Editing a nanobody against an HMA domain-containing protein

An arginine projects from a helix of the target, an HMA domain-containing protein from Pseudomonadota, and meets all three binding loops (CDRs) of the starting nanobody. Beside it, CDR3 pairs backbone to backbone with a target strand. All structures and outcomes here are computed, with each edit judged at a predicted interface rather than measured.

Target sequence: MTTSHVKVLIHVNDVLDEGTSRPLLTCLREVPGVTQVSFDPKQEHLIVVQYQPNTTSSKELLESVLKHGHQAQLIGL

Starting nanobody: QVQLVESGGGLAKPGGSLRLSCVATGTIYSINSMGWYRQAPGKDRELVAEITSSGSTKYADSVKGRFTISRDDAKNAVYLQMSDLKSEDTAVYYCNIWEEVRRGGWLTLTDYWGQGTRVTVSS

Backbone model:
């Protein structure tokens, strides 16, 4: 009942496709507290991350993407 | 919906062996990775072992050379062979999988967890 999940969108400056998004999805799923990661190829810049806010934060998710060499921003926060 | 059923935990003596099993059931599109985590009392949950769909493996340093992860994709199962058990291995062990779904153009990875199976190593 008290399960808390939030979603965030991460805008990546580079255009992504299924192949180039997969390393990013893998990177993000390895962050403790992440429960779902999604990419829609029609939304070539956006990654959707579902996470538990008591375990991680949208800032930590963004930092993970930046450490992997991408320029990116949080959207809708 | 995916459900994970774990088995194989129990009591072991130091130096002994146990084999943990986890079977994923329900509607499953594809399994990306499978793994085992553990949580000892008063500690955070930690990765023990992970195996990808390509067969690549990753182990915590504390279990390298003693534990072996394997998977059986025909049964949607993951196994952890634990050998040379130590008191420090005492924990609740959790099965984890990441389901990969391609639907409507989306690529989605979702985690699922088992209920946990207790392993106790005592002299």
């Amino acid at each position: 009942m008290t399960t808390s999940h939030v979603k965030v969108l991460i805008h990546v400056n580079d255009v992504l496709d299924e192949g180039t998004s997969r390393p990013l999805l893998t990177c993000l799923r390895e962050v403790p507290g992440v429960t779902q990661v999604s990419f829609d190829p029609k939304q070539e810049h956006l990654i959707v991350v579902q996470y538990q806010p008591n375990t991680t934060s949208s800032k930590e998710l963004l930092e993970s993407v930046l450490k992997h060499g991408h320029q990116a921003q949080l959207i809708g926060l | 919906q995916v459900q994970l059923v774990e088995s194989g935990g129990g009591l072991a003596k130091p130096g002994g062996s146990l084999r943990l099993s986890c079977v994923a059931t329900g509607t499953i599109y594809s399994i990306n990775s499978m793994g085992w985590y553990r949580q000892a009392p008063g500690k955070d949950r930690e990765l023990v072992a992970e195996i990808t769909s390509s067969g690549s493996t990753k182990y915590a340093d504390s279990v390298k050379g003693r534990f072996t992860i394997s998977r059986d994709d025909a049964k949607n199962a993951v196994y952890l062979q634990m050998s040379d058990l130590k008191s420090e291995d005492t924990a609740v062990y959790y099965c984890n999988i990441w389901e990969e779904v391609r639907r409507g153009g989306w690529l989605t990875l979702t985690d699922y967890w088992g209920q946990g199976t207790r392993v106790t190593v005592s002299s």

Numbering runs sequentially along each chain, without an antibody scheme. Every edit is made in the nanobody, on the best version so far, called the working design.

1. What do p.Glu100Ser and p.Leu107Glu do in CDR3? Glu100 forms a salt bridge with target Arg22, while Leu107 rests on target Leu25 and shares a backbone hydrogen bond with target Phe39. Result: The pair is predicted to be severely damaging and is dropped. No reliable binding pose emerges. Removing a salt bridge and placing a charge against a hydrophobic residue could each contribute.

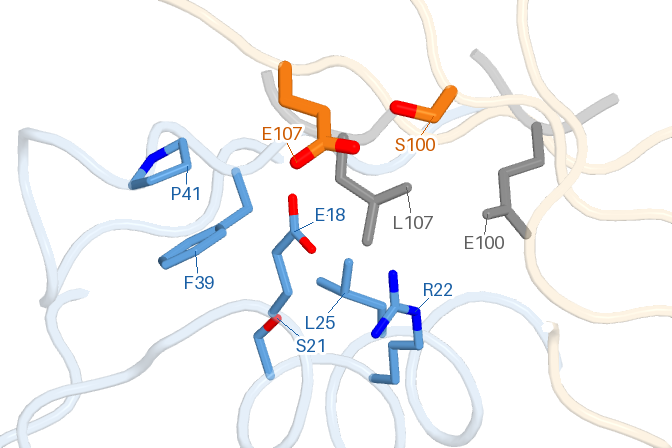
The edits p.Leu107Glu and p.Glu100Ser near target Arg22, Leu25 and Phe39, with old side chains gray, new ones orange and target residues blue. Here and below, any dashes link polar atoms that lie close in one sampled model; the text goes by what most predictions agree on, which may be fewer bonds.

2. How do p.Arg102Lys and p.Gly105Pro fare? In CDR3, Arg102 packs and pairs charges with target Glu18, close to the like charge of target Arg22. Gly105 grazes target Phe39, Asp40 and Pro41. Result: The candidate underperforms in silico and is set aside. Its placement is uncertain. Lysine keeps the charge with less reach, and proline may forbid a turn that glycine allows.

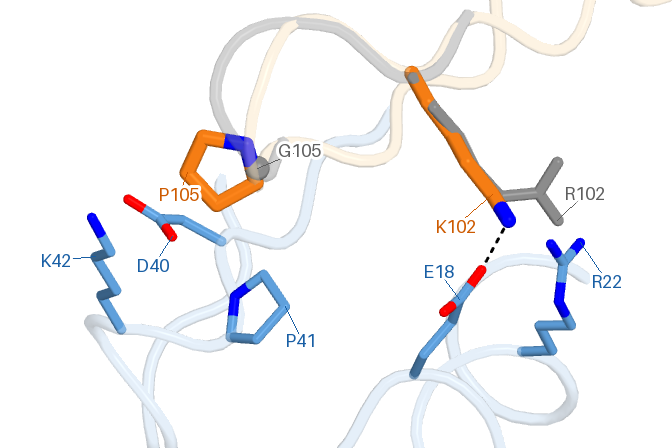
The edits p.Gly105Pro and p.Arg102Lys beside target Glu18, Arg22, Asp40 and Pro41.

3. What follows from p.Gly105Asn and p.Leu107Phe? Gly105 skims the target around Asp40, and Leu107 lies against target Leu25. Result: These edits are expected to reduce affinity and are not kept. The model finds no convincing pose. Perhaps the turn needs glycine's flexibility, or an aromatic ring fits poorly in leucine's space.

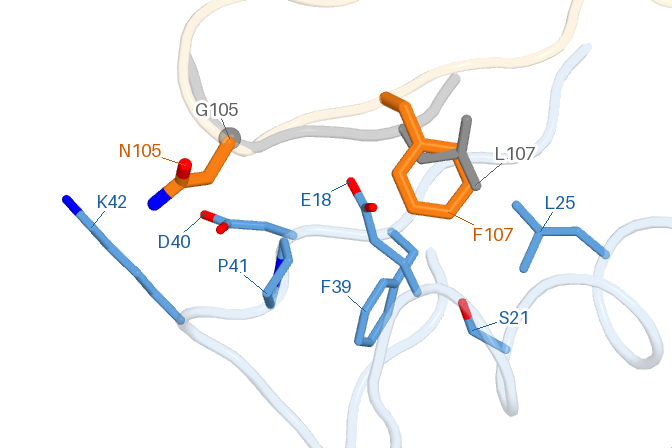
The edits p.Leu107Phe and p.Gly105Asn with target Leu25, Phe39 and Asp40.

4. What happens with p.Leu109Gln and p.Thr110Val? In CDR3, Leu109 touches target Leu25 and Val37, and Thr110 hydrogen-bonds to target Gln36. Result: The pair is predicted to be tolerated, and the working design stays. Gln109 keeps leucine's contacts and adds a hydrogen bond to target Arg29, Val110 leans on Gln36, and nanobody Leu107 reaches target Glu18 and Arg22. These gains may offset the loss of nanobody Glu50's salt bridge to Arg29 and Trp106's hydrogen bond to target Asp40.

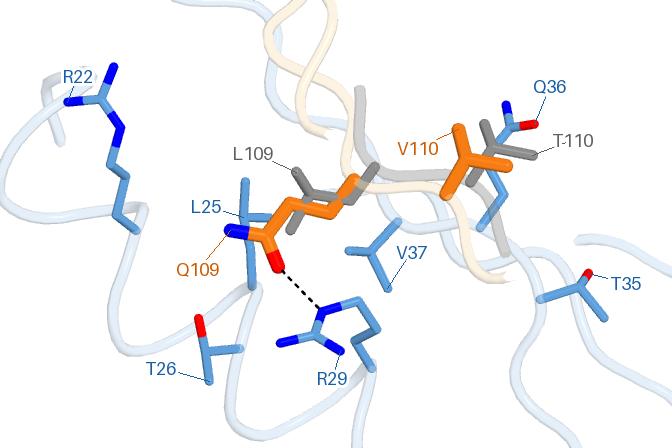
The edits p.Leu109Gln and p.Thr110Val among target Leu25, Arg29, Gln36 and Val37.

5. What comes of p.Thr52Ser and p.Arg103Glu? Neither Thr52 in CDR2 nor Arg103 in CDR3 touches the target consistently. Result: The candidate matches the working design in silico and is not adopted. The new residues also lack lasting contacts, which may be why even a charge reversal matters little.

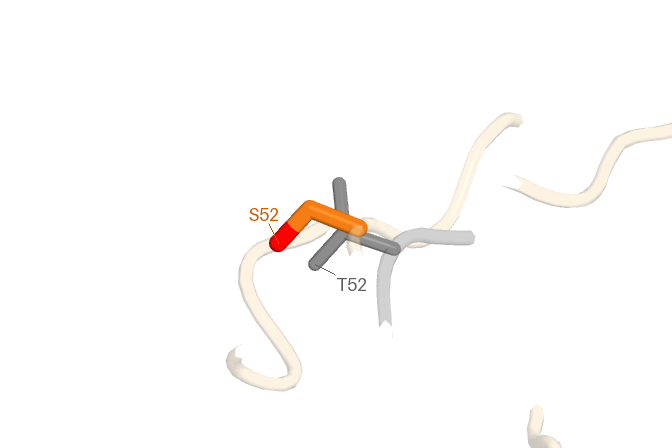
The edit p.Thr52Ser, with no target residue near enough to draw.

6. How does the complex respond to p.Leu107Gly and p.Thr110Ser? Leu107 meets target Leu25 and the backbone of Phe39, while Thr110 bonds to target Gln36. Result: The edits are expected to reduce affinity sharply and are discarded. No dependable pose remains. Serine retains a hydroxyl, so losing leucine's hydrophobic side chain seems the likelier cause, though neither edit is tested alone.

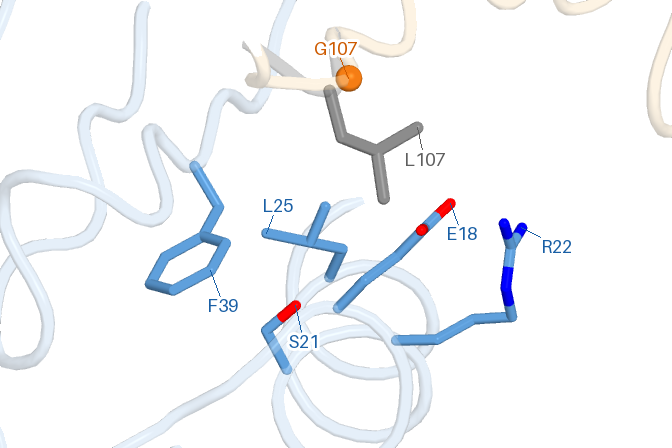
The edit p.Leu107Gly, overlaid on the earlier design's pose, near target Arg22, Leu25 and Phe39.

7. What is the effect of p.Ser33Phe and p.Thr108Val? Ser33 in CDR1 hydrogen-bonds to target Arg29. Thr108 in CDR3 sits against target Gln36 and Ser38, hydrogen-bonding to the latter. Result: The candidate outperforms in silico and becomes the working design. Phe33 lies against Arg29, Val108 keeps threonine's packing, and nanobody Leu107 gains contact with target Arg22. An aromatic ring can suit arginine's flat charged group, and branched valine suits a strand, so either edit may help.

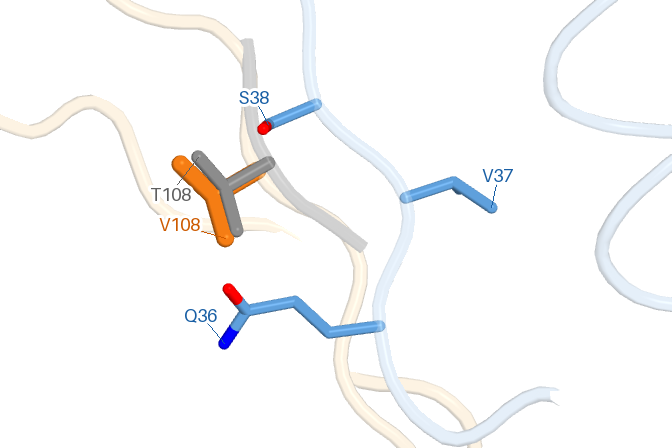
The edit p.Thr108Val against target Gln36, Val37 and Ser38.

8. Where do p.Phe33Thr and p.Trp98Arg lead? Both old rings touch target Arg29, and Trp98 in CDR3 also covers target Val34 and Thr35. Result: The pair is predicted to be damaging and is left behind. Thr33 makes no lasting contact, while Arg98 forms a salt bridge with target Glu30 but lies against the positive Arg29. That arginine switches its salt bridge from nanobody Glu50 to Asp111. Repulsion and lost aromatic packing probably outweigh the new pairings.

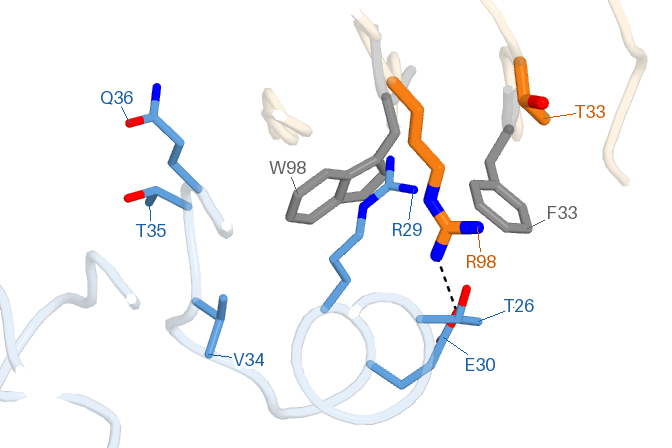
The edits p.Trp98Arg and p.Phe33Thr around target Arg29, Glu30, Val34 and Thr35.

9. What do p.Thr52Ser and p.Asp111Ser do together? Thr52 has no regular target partner, while Asp111 in CDR3 touches target Thr35 and bonds to its backbone. Result: The edits are expected to enhance affinity, and both are carried forward. Ser111 keeps the same contacts, Ser52 gains none, and nanobody Trp106 loses touch with target Val48, so the contacts do not explain the improvement.

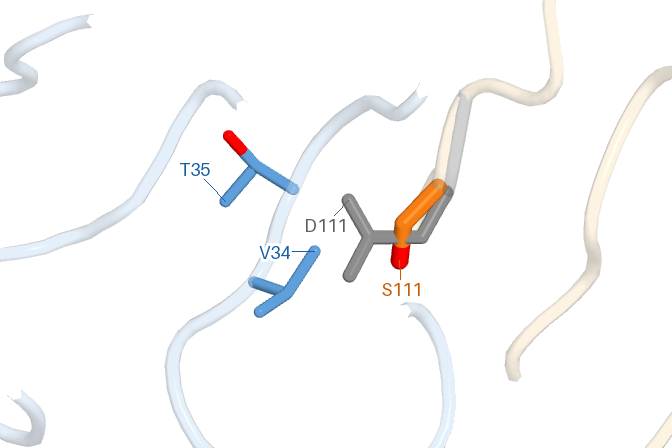
The edit p.Asp111Ser beside target Val34 and Thr35.

10. How do p.Trp98Asp and p.Ser111Asp compare with the working design? Trp98 spans target Arg29, Val34 and Thr35, and Ser111 pairs with that threonine's backbone. Result: The candidate underperforms heavily in silico and is rejected. It has no trustworthy pose. Earlier designs dock with Asp111, which suggests that a small acid cannot replace tryptophan's broad surface, even near an arginine.

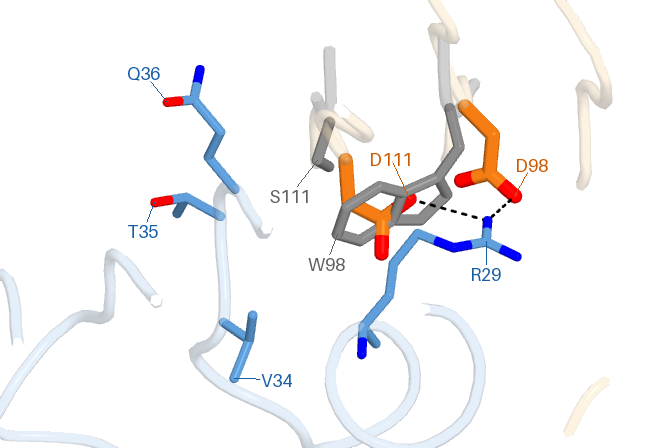
The edits p.Trp98Asp and p.Ser111Asp near target Arg29, Val34 and Thr35.

11. What about p.Thr110Gly and p.Ser111Ile? The old residues hydrogen-bond to the target strand, at Gln36 and Thr35 respectively. Result: The combination is predicted to be highly damaging and goes no further. The nanobody cannot be placed reliably. Glycine may loosen the paired strand, and isoleucine may crowd its end.

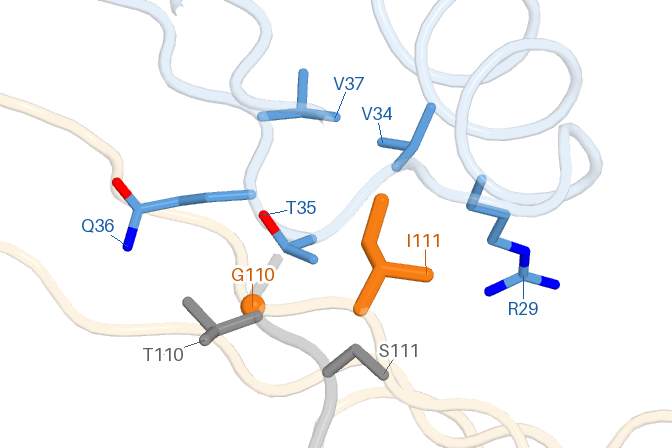
The edits p.Ser111Ile and p.Thr110Gly along target Thr35, Gln36 and Val37.

12. What changes with p.Glu50Asp and p.Leu107Pro? Glu50 in CDR2 forms a salt bridge with target Arg29. Leu107 touches target Arg22 and Leu25 and bonds to the backbone of Phe39. Result: The edits are expected to reduce affinity greatly, so neither stays. The shorter Asp50 loses the bridge. Pro107 keeps the packing but, having no amide hydrogen, loses the backbone bond. Both losses plausibly matter, despite a new contact between nanobody Trp106 and target Pro41.

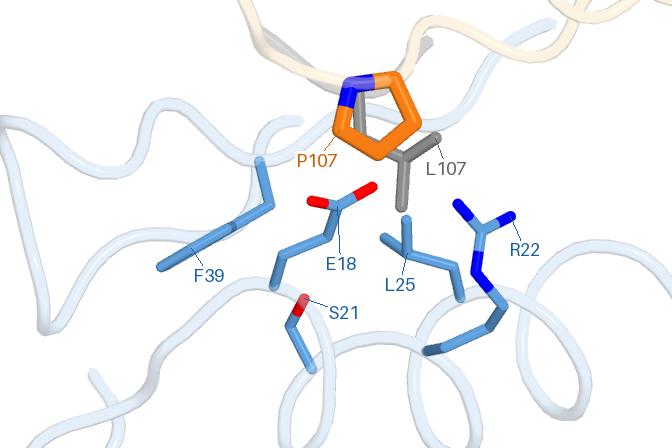
The edit p.Leu107Pro with target Arg22, Leu25 and Phe39.

13. How does p.Phe33Thr fare alongside p.Ser111Asp? Phe33 rests on target Arg29, and Ser111 on target Thr35. Result: In silico the candidate underperforms by a wide margin and is dropped. Thr33 hydrogen-bonds to Arg29 and Asp111 keeps serine's contacts, but nanobody Glu50 loses its salt bridge. A hydrogen bond may be poor compensation for the ring and the bridge, and the charge at 111 may add to the cost.

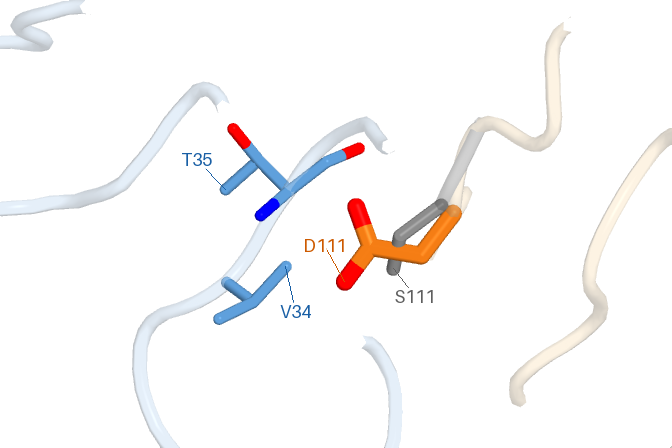
The edit p.Ser111Asp next to target Val34 and Thr35.

14. What do p.Asn32Pro and p.Phe33Glu do in CDR1? Asn32 brushes target Arg22, and Phe33 covers target Arg29. Result: The pair is predicted to be damaging, leaving the working design unchanged. Neither new residue holds a contact, and nanobody Glu50 loses its bridge, although Trp106 regains target Val48. Offering Arg29 another acid apparently does not replace aromatic packing.

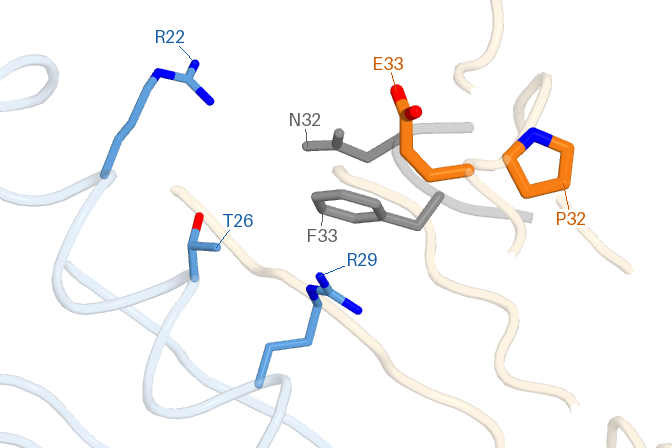
The edits p.Phe33Glu and p.Asn32Pro near target Arg22, Thr26 and Arg29.

15. What follows from p.Arg102Asn and p.Trp106Asn in CDR3? Arg102 pairs with target Glu18. Trp106 lies over target Ser38 and Asp40, hydrogen-bonding to the latter. Result: These edits are expected to reduce affinity steeply and are discarded. No clear pose is found, perhaps because small, neutral asparagines supply neither the charge nor the broad ring.

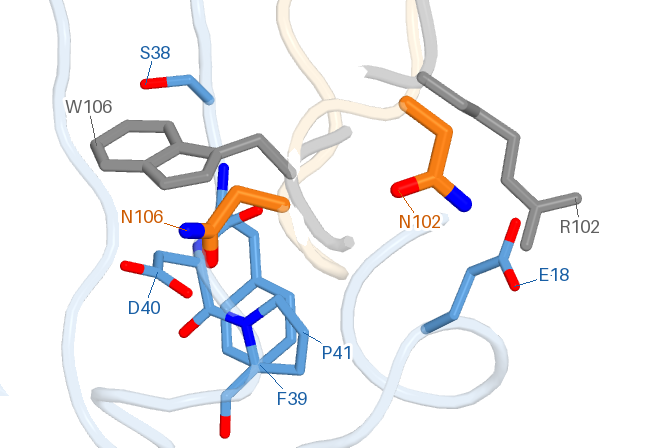
The edits p.Trp106Asn and p.Arg102Asn, overlaid on the earlier design's pose, with target Glu18, Ser38 and Asp40.

16. What is the effect of p.Arg102Lys with p.Leu109Val? Arg102 bridges to target Glu18, and Leu109 nestles against target Leu25 and Val37. Result: The candidate underperforms in silico and is not retained. Lys102 keeps the bridge but sits near positive target Arg22, and nanobody Trp106 regains target Val48. Val109 holds the backbone bond to Val37 but loses the packing. Valine may be too short for a space that both leucine and glutamine reach, though lysine could share the blame.

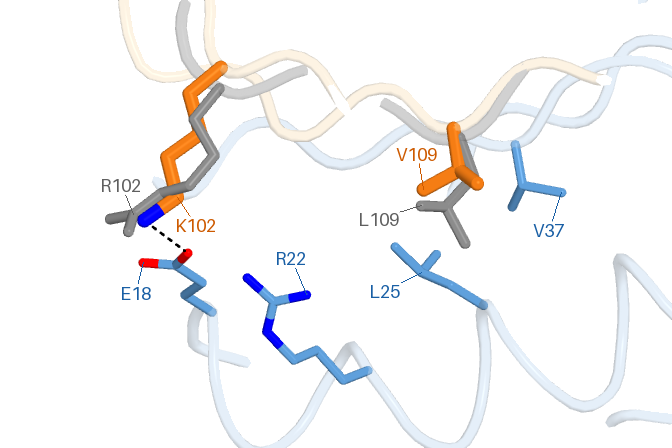
The edits p.Leu109Val and p.Arg102Lys among target Glu18, Arg22, Leu25 and Val37.

17. What comes of p.Tyr29Ser and p.Asn32Pro? In CDR1, Tyr29 has no persistent target contact, and Asn32 only grazes target Arg22. Result: The pair is predicted to be advantageous and joins the working design. Neither new residue engages the target steadily, so their contacts offer no explanation. A change in loop shape or stiffness is possible, but Pro32 also appears in the underperforming candidate 14 and cannot be credited alone.

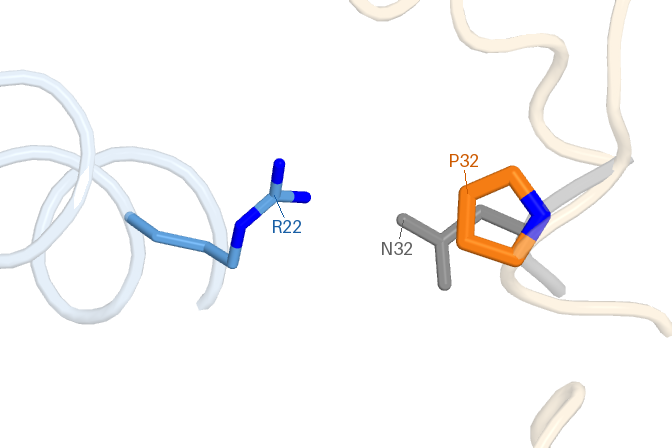
The edit p.Asn32Pro near target Arg22.

18. How do p.Trp106Phe and p.Ser111Asn fare? Trp106 now touches target Ser38, Phe39, Asp40 and Val48, with a hydrogen bond to Asp40. Ser111 pairs with target Thr35. Result: The edits are predicted to be tolerated but are not carried forward. Phe106 rests on target Asp40 and Pro41 without the hydrogen bond, and Asn111 keeps serine's contacts. An aromatic ring at 106 and a small, neutral polar residue at 111 may suffice.

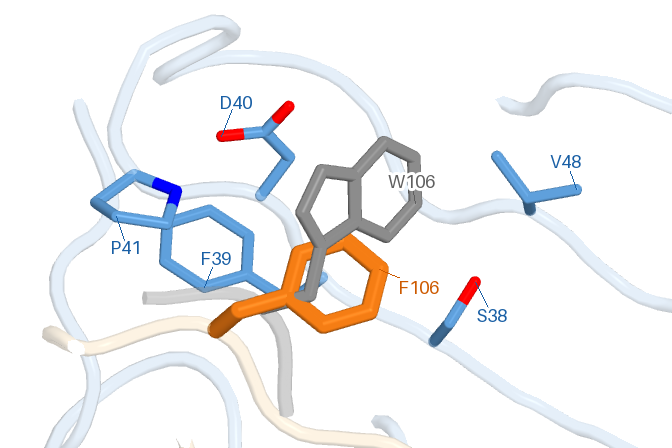
The edit p.Trp106Phe beside target Ser38, Asp40, Pro41 and Val48.

19. What happens with p.Phe33Gln and p.Glu100Trp? Phe33 lies against target Arg29, and Glu100 forms a salt bridge with target Arg22. Result: The pair is expected to reduce affinity and is set aside. Gln33 still touches Arg29, and Trp100 covers target Arg22 and Leu25. The bridge to Arg22 disappears, as do those from nanobody Glu50 and Lys58 to target Arg29 and Glu30, along with Trp106's hydrogen bond. New CDR3 contacts with target Arg29 and Gln36 seemingly cannot repay those losses.

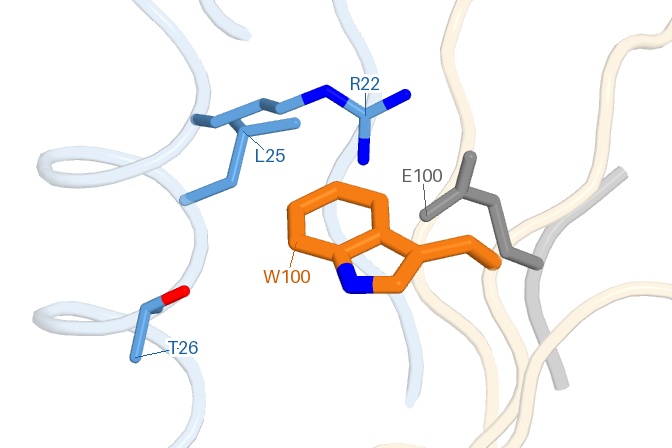
The edit p.Glu100Trp against target Arg22, Leu25 and Thr26.

The best design overall is candidate 17, which far outperforms the starting nanobody in silico. It carries p.Tyr29Ser, p.Asn32Pro, p.Ser33Phe, p.Thr52Ser, p.Thr108Val and p.Asp111Ser.

Final nanobody: QVQLVESGGGLAKPGGSLRLSCVATGTISSIPFMGWYRQAPGKDRELVAEISSSGSTKYADSVKGRFTISRDDAKNAVYLQMSDLKSEDTAVYYCNIWEEVRRGGWLVLTSYWGQGTRVTVSS

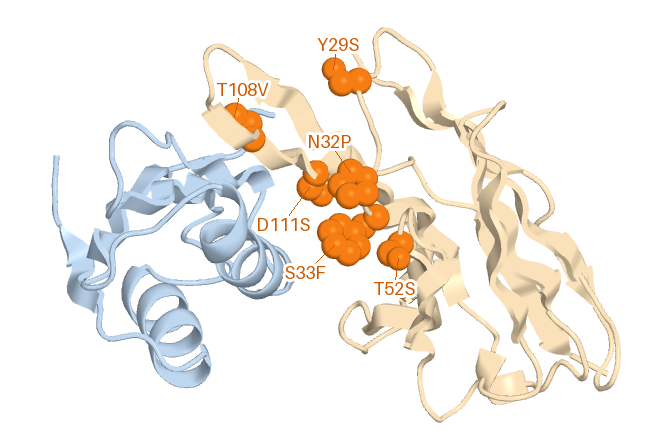
The whole final complex, with the target pale blue, the nanobody pale orange and side chains that differ from the start as orange spheres.

What does this target want from a binder? The predictions favor a CDR3 that runs along the target strand, with nanobody positions 107, 109 and 111 bonding to the backbones of target Phe39, Val37 and Thr35. They favor an aromatic ring at 106, leucine at 107, a side chain with leucine's reach at 109, small branched residues at 108 and 110, and a small, neutral polar residue at 111.

Along the helix, the models prefer target Arg29 flanked by the nanobody's aromatic Phe33 and Trp98 and paired with its Glu50. Complementary charges complete the site, with nanobody Glu100 facing target Arg22, Arg102 facing Glu18, and Lys58 facing Glu30.

The predictions argue against glycine or proline in the paired strand, replacing Gly105 or Leu107, removing the charge at 100 or 102, shortening 50 or 109, and trading the rings at 33, 98 or 106 for polar side chains. Because every candidate carries two edits, these preferences for single positions remain inferences.